User: The target is the exodeoxyribonuclease 7 small subunit from Dethiosulfovibrio.

Target sequence: MRFSEKMTLLEEIVHKLETEKLPLEDSLELFERGISLVSEAKGFLSEAEQRISMVTDKGQEPVILEGVTEDGGR

Starting nanobody, numbered sequentially along the chain: QVQLQESGGGLVQAGDSLRLSCTTSGSTSSILIYGWFRQAPGEEREFGASILISGTTDYADSVKGRFTISRDNAKNTVYLQMNSLKAEDTAVYYCAASTDPELRRPEDARYWGQGTQVTVSS

Computed backbone of the complex, before any changes:
């Protein structure tokens, strides 16, 4: 799943939790899914930061930082 | 465990309007997006429109500006308002839903309705 897709999924989960009256078990399940997505997103950003540091440390000419750019470009 | 039931199809003339409804029921807590696909005879199901539960919409180029998707959460119903209908819009229209926030390809849908026929005569 692309980073932008994870963010959209998280935003929709939060919206549903904020706006719908869900049974407690369903709310907990959806919340747990949201927590898992936060963990995955943190891992992705950490990996992207590491890749950016590798390019900078090699002294390459500036490159558009794409590790955190939006998915799908189009 | 999720049921989608379309209604509102029928025979209309080119230029007419028609509103489709999709009643949703069952275990809908995990659904994040609803949409409409359509299938003309001899063709594959193609994307028409989608709506995230937050209200963000998406449309196929072929229907943009003529079709409007909307959702009424209180009534558990997703609508497709179809204006300026053309003969090319003749198809079986399917309501679809997914637990992921993408619903552009038939493979993205987790749940499908039975379909409702729309026939546009010129």
């Amino acid at each position: 799943m692309r980073f932008s897709e994870k963010m959209t999924l998280l935003e929709e989960i939060v919206h549903k939790l904020e706006t719908e009256k869900l049974p407690l078990e369903d709310s907990l399940e959806l919340f747990e899914r949201g927590i898992s997505l936060v963990s995955e997103a943190k891992g992705f950003l950490s990996e992207a930061e590491q890749r950016i540091s590798m390019v900078t440390d090699k002294g390459q000419e500036p490159v558009i930082l794409e590790g955190v750019t939006e998915d799908g470009g189009r | 465990q999720v049921q989608l039931q379309e209604s509102g199809g029928g025979l209309v003339q080119a230029g007419d309007s028609l509103r489709l409804s999709c009643t949703t029921s069952g275990s809908t807590s995990s659904i994040l997006i609803y949409g409409w696909f359509r299938q003309a005879p001899g063709e594959e199901r193609e994307f028409g429109a989608s709506i995230l539960i937050s209200g963000t919409t998406d449309y196929a180029d072929s229907v943009k500006g003529r079709f409007t998707i909307s959702r009424d959460n209180a009534k558990n119903t997703v609508y497709l308002q179809m204006n300026s209908l053309k003969a090319e819009d003749t198809a079986v229209y399917y309501c679809a839903a997914s637990t992921d926030p993408e619903l552009r390809r038939p493979e993205d849908a987790r749940y499908w309705g039975q379909g409702t026929q729309v026939t546009v005569s010129s």

Advisor: All structures here are modeled, and every effect on binding is a prediction rather than a measurement.

User: Can S29R, S54D and D100N together be regarded as beneficial for engaging the target?

Advisor: No, they are predicted to be highly detrimental. In the starting binder, S29 in CDR1 hydrogen-bonds to target D26, S54 in CDR2 hydrogen-bonds to target E12, and D100 in CDR3 forms a salt bridge with target R33. The variant has no reliable pose. An aspartate beside E12 may be repelled, but the mutations cannot be judged separately.

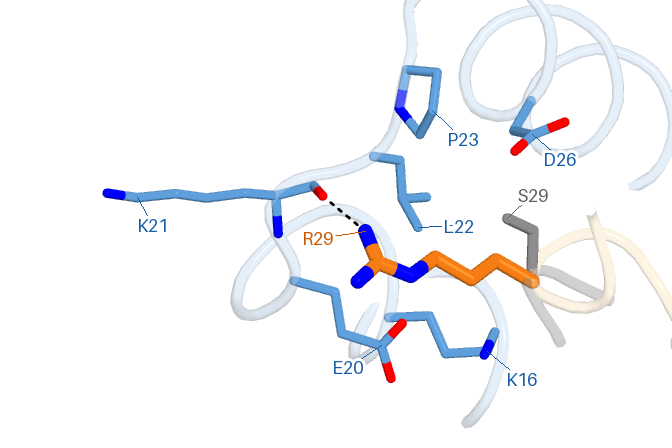
S29R near target K16, L22 and D26, with the old side chain gray, the new one orange and target residues blue. Each close-up shows one of several predicted models, with close polar atoms joined by dashes; only those that persist from model to model count as bonds in the text.

User: Suppose S29Y and I53T were present. Would the nanobody become a poorer binder?

Advisor: Yes, a poorer one by prediction, with no dependable placement on the target. Tyrosine may be too bulky for the serine's spot against target D26, while threonine shrinks the nonpolar surface that I53 in CDR2 lays against target H15 and K16. The starting design remains the current lead.

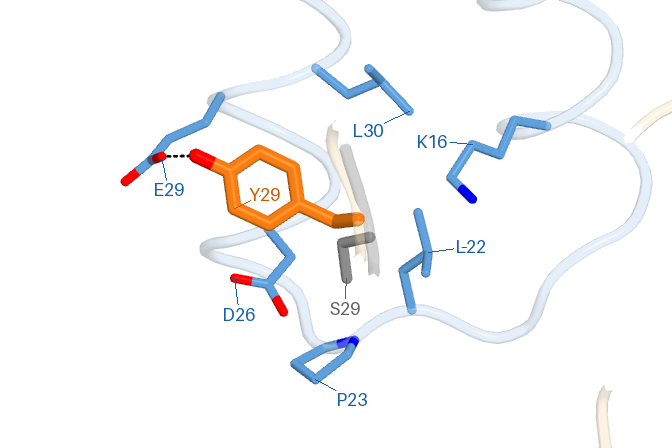
S29Y with target K16, L22, D26 and E29.

User: Statement: S27R, S30A and D100L would impair recognition of the target. True?

Advisor: Not true; predicted recognition improves, and this variant becomes the current lead. In CDR1, S27 has no lasting contact, whereas R27 forms a salt bridge with target D26. A30, like the serine before it, only grazes target K16 and R33. L100 gives up the salt bridge to R33, and binder S29 gains contact with target L22. A positive charge plausibly suits this acidic patch, though no mutation can take sole credit.

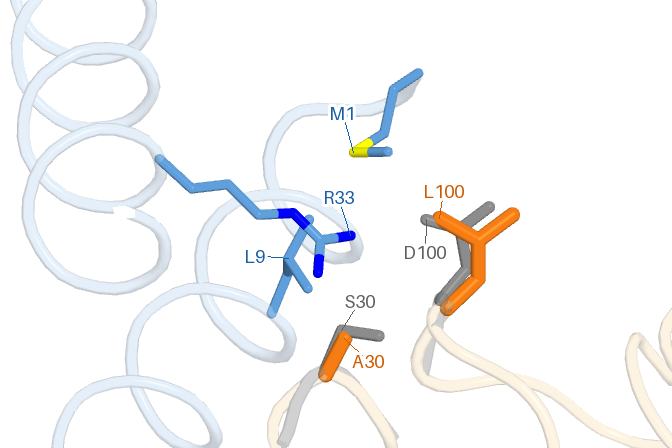
S30A and D100L with target M1, L9 and R33.

User: If I53V and L100P were added, would the binder lose its grip?

Advisor: No, its modeled grip stays about the same, so neither is kept. V53 rests against target E12 in place of a backbone hydrogen bond, and P100 sits closer against target R33. The binder shifts: its R27 pairs with target E25 and its L32 reaches target L30, but L32 leaves L9, and the backbone bonds from binder T28 and I31 to target K16 disappear. Gains and losses seem to cancel.

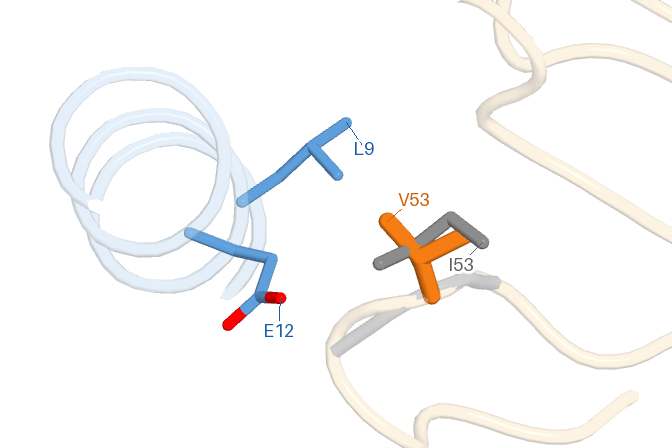
I53V with target L9 and E12, the old binder superimposed on the new pose.

User: Do I53P and P101Y weaken binding?

Advisor: Yes, they are predicted to, and no credible pose emerges. In the current lead, the backbone of I53 hydrogen-bonds to target E12, and P101 in CDR3 lies against target T8 and L9. Proline has no backbone NH to donate, and tyrosine may crowd the target helix. Either could be responsible.

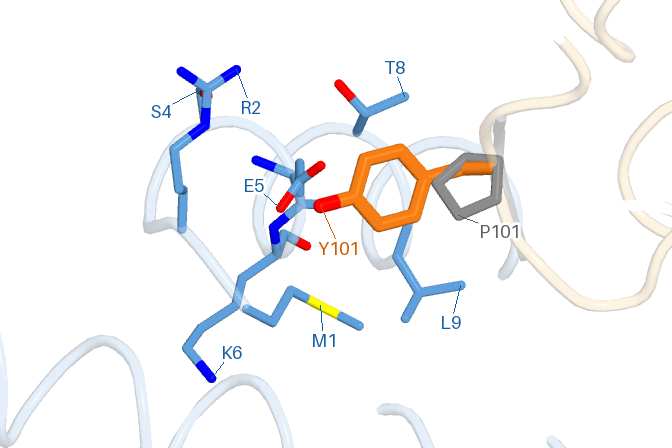
P101Y overlaid on the earlier design's pose, with target E5, T8 and L9.

User: Can S29Y with T99K be considered beneficial?

Advisor: No, the pair is predicted to be severely detrimental, leaving the binder's position uncertain. S29 touches target K16, L22 and D26, while T99 in CDR3 has a backbone hydrogen bond to target R33. Lysine would bring a positive charge near that arginine. S29Y is now common to two weaker variants, which makes it suspect, although it never appears alone.

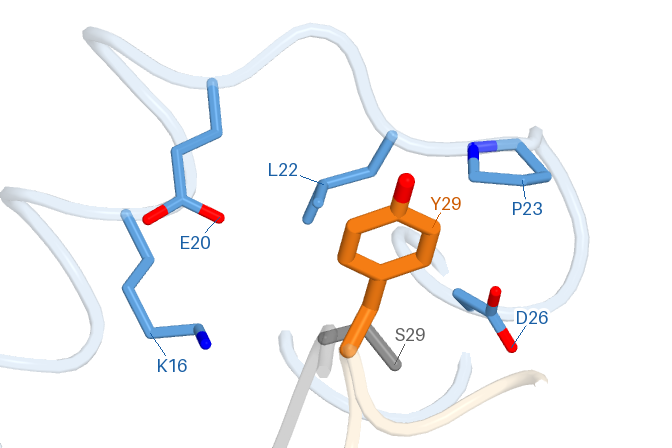
S29Y with target K16, E20, L22 and D26.

User: Suppose S54G were present by itself. Would that make a poorer binder?

Advisor: No, it is expected to be about as good as before, and the current lead stands. S54 hydrogen-bonds to target E12 and leans on H15, whereas glycine merely brushes T8 and E12. The binder resettles, losing contacts with target K16 and L22 while its A30, L32 and L52 pick up target E29, R33 and L9, respectively. The serine's bonds therefore look replaceable.

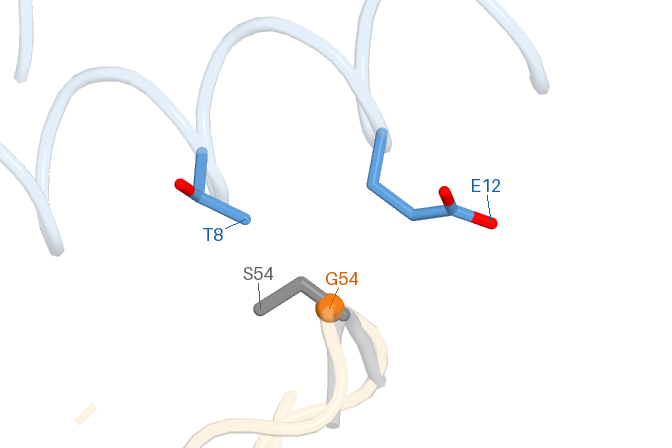
S54G with target T8 and E12, the old binder superimposed on the new pose.

User: Statement: I31V, L52P and P101K would impair recognition. True?

Advisor: True, predicted recognition is badly impaired, and the complex cannot be modeled with confidence. Binder I31 bonds to target K16 through its backbone, which valine could in principle preserve. The other mutations look more disruptive: proline may distort CDR2 where L52 meets target E12, and lysine puts a long, charged side chain beside target T8 and L9.

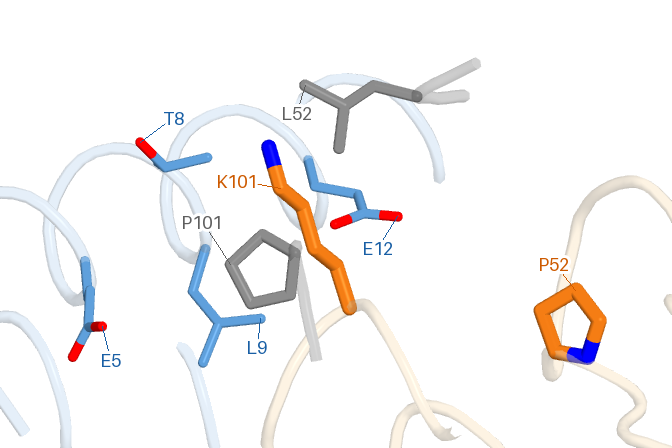
P101K and L52P with target E5, T8, L9 and E12.

User: If a variant with L32Y and I53V were made, would it lose grip?

Advisor: Yes, its computed grip loosens greatly, with no trustworthy pose. L32 in CDR1 nestles against target L9, E12 and I13, a largely nonpolar patch that suits leucine. I53V is tolerated alongside L100P, so suspicion falls mainly on tyrosine, whose ring and hydroxyl may not fit there.

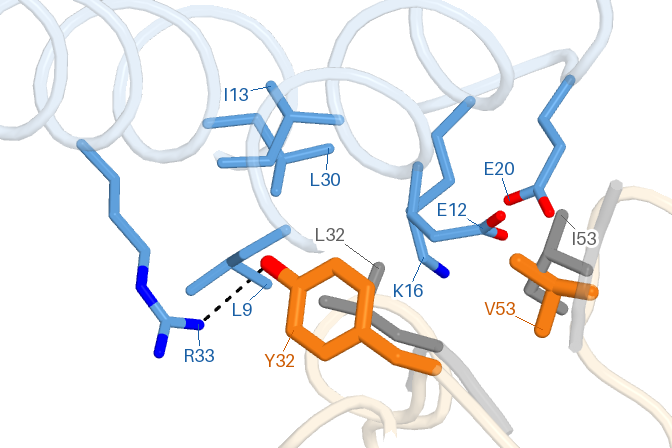
L32Y and I53V with target L9, E12, I13 and K16.

User: Do L32F and S54R weaken binding?

Advisor: Yes, predicted binding is weaker, and the docking is unresolved. Phenylalanine keeps binder position 32 hydrophobic but again sets a ring against target L9 and I13, hinting that shape matters. Arginine might pair with target E12, yet it is far larger than S54 and could equally be the problem.

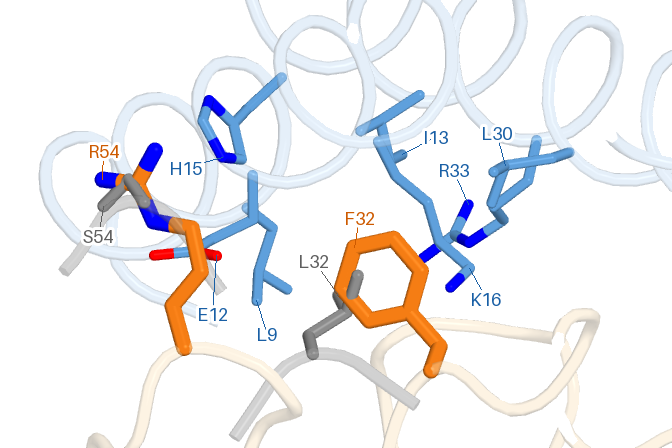
L32F and S54R with target L9, E12, I13 and H15.

User: Can I53T, S54A and P101D be regarded as beneficial?

Advisor: No, the models mark them as detrimental and give no clear pose. Alanine removes the hydroxyl that bonds to target E12, but S54G suggests that this loss is bearable. Likelier causes are the more polar residue at binder position 53, or an aspartate facing target L9 and close to acidic E5.

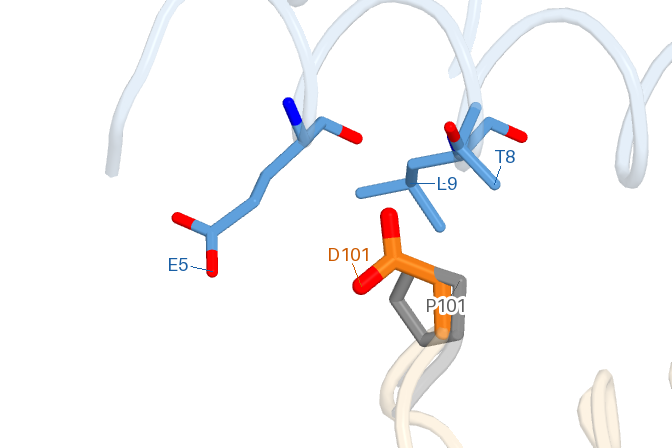
P101D overlaid on the earlier design's pose, with target E5, T8 and L9.

User: Suppose I31F, L32P and I53R were present. Would the binder be poorer?

Advisor: Yes, far poorer in the prediction, with no convincing complex. All three original residues contact the target helix running from L9 to K16. Proline removes the leucine's reach and may bend CDR1, phenylalanine adds bulk, and arginine brings positive charge near target K16. Their separate effects are unknown.

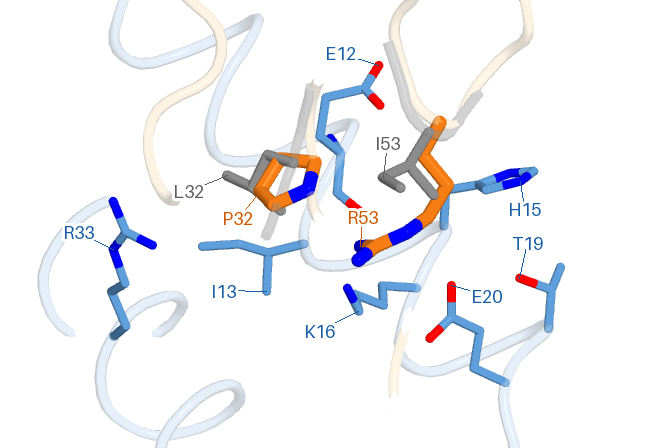
L32P and I53R overlaid on the earlier design's pose, with target E12, I13, K16 and R33.

User: Statement: P101A would impair recognition. True?

Advisor: Not true; modeled recognition improves, and P101A joins the current lead. Alanine sits against target T8 and L9 just as proline does, and binder S29 loses its contact with target L22, so the contacts do not explain the gain. Perhaps a small residue without proline's rigid ring lets CDR3 settle more easily.

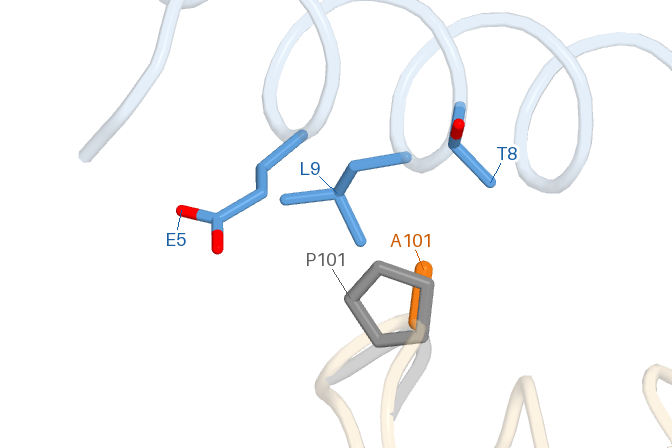
P101A with target E5, T8 and L9.

User: If S54T and T56I were introduced, would the grip loosen?

Advisor: No, it is predicted to tighten, and both mutations enter the current lead. T54 trades the serine's contacts with target E12 and H15 for packing against T8 and L9. Also in CDR2, I56 reaches target E5, where T56 has no consistent contact.

The pose moves, bringing binder I53 onto target L9, A30 onto D26 and L32 onto R33. Some polar links go: binder R27 to target E29, T28 to K16, and the hydrogen bond from S29 to D26. The added nonpolar surface may outweigh these losses, though the two mutations are not tested apart.

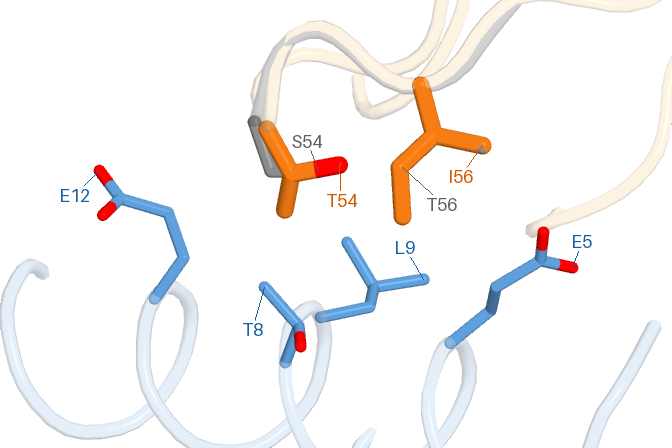
S54T and T56I with target E5, T8, L9 and E12, the old binder superimposed on the new pose.

User: Does R110N weaken binding?

Advisor: No, computed binding looks essentially unaffected, and the mutation is not kept. R110 in CDR3 forms a salt bridge with target E29, while the shorter, neutral asparagine makes no stable contact. That bridge may contribute little, as is common when charge pairs are exposed to water.

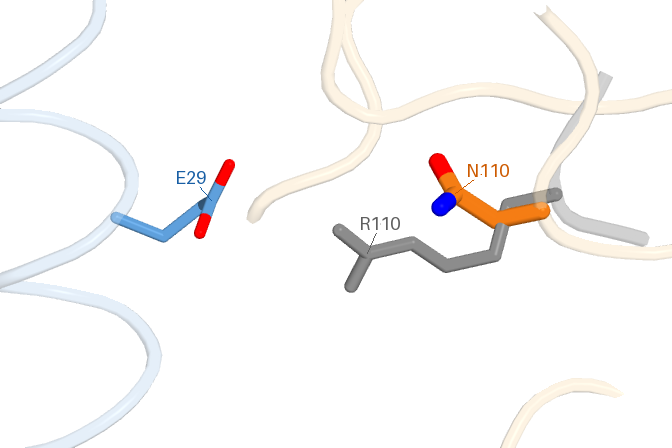
R110N with target E29.

User: Can R110W be regarded as beneficial?

Advisor: No, it is predicted to be inconsequential, so R110 stays. Tryptophan also gives up the bridge to target E29 without finding a partner of its own, while binder L32 gains contact with target L30. With such different side chains faring alike, position 110 appears permissive.

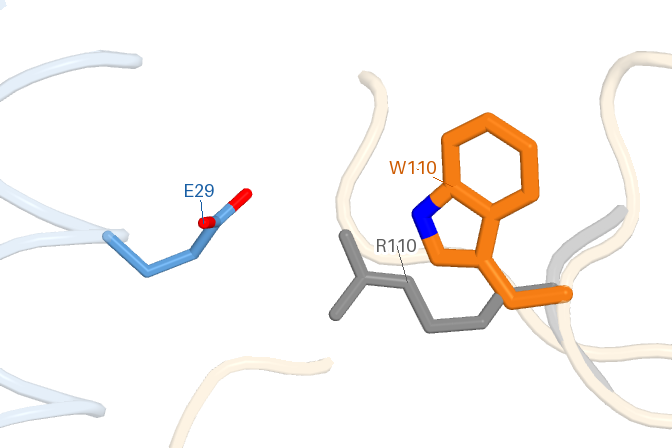
R110W with target E29.

User: Which design comes out best, and what does this target want from a binder?

Advisor: The best carries S27R, S30A, S54T, T56I, D100L and P101A. It is predicted to bind far better than the starting nanobody, with moderate confidence in the modeled interface.

Final sequence: QVQLQESGGGLVQAGDSLRLSCTTSGRTSAILIYGWFRQAPGEEREFGASILITGITDYADSVKGRFTISRDNAKNTVYLQMNSLKAEDTAVYYCAASTLAELRRPEDARYWGQGTQVTVSS

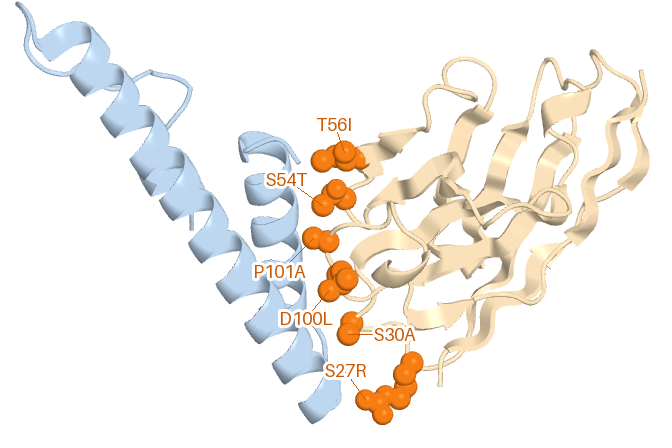
The whole final complex, with the target pale blue, the binder pale orange and side chains that differ from the start as orange spheres.

The predictions favor compact, mostly nonpolar side chains gathered around target L9. Binder L32 covers L9, I13 and R33, while L52, I53 and T54 close in on L9 from CDR2, and I56 extends the contact to target E5. Alanine is preferred over proline at binder position 101.

Around target D26 and E29, they favor binder R27 for a salt bridge to D26, small residues at 29 and 30, and T99 hydrogen-bonding to E29. The salt bridges from binder positions 100 and 110 appear dispensable.

The changes to avoid, inferred only from combined mutations, are aromatic rings at binder positions 29 and 32, proline at 32, 52 or 53, polar residues at 53, charges at 54 or 99, and bulky or charged side chains at 101.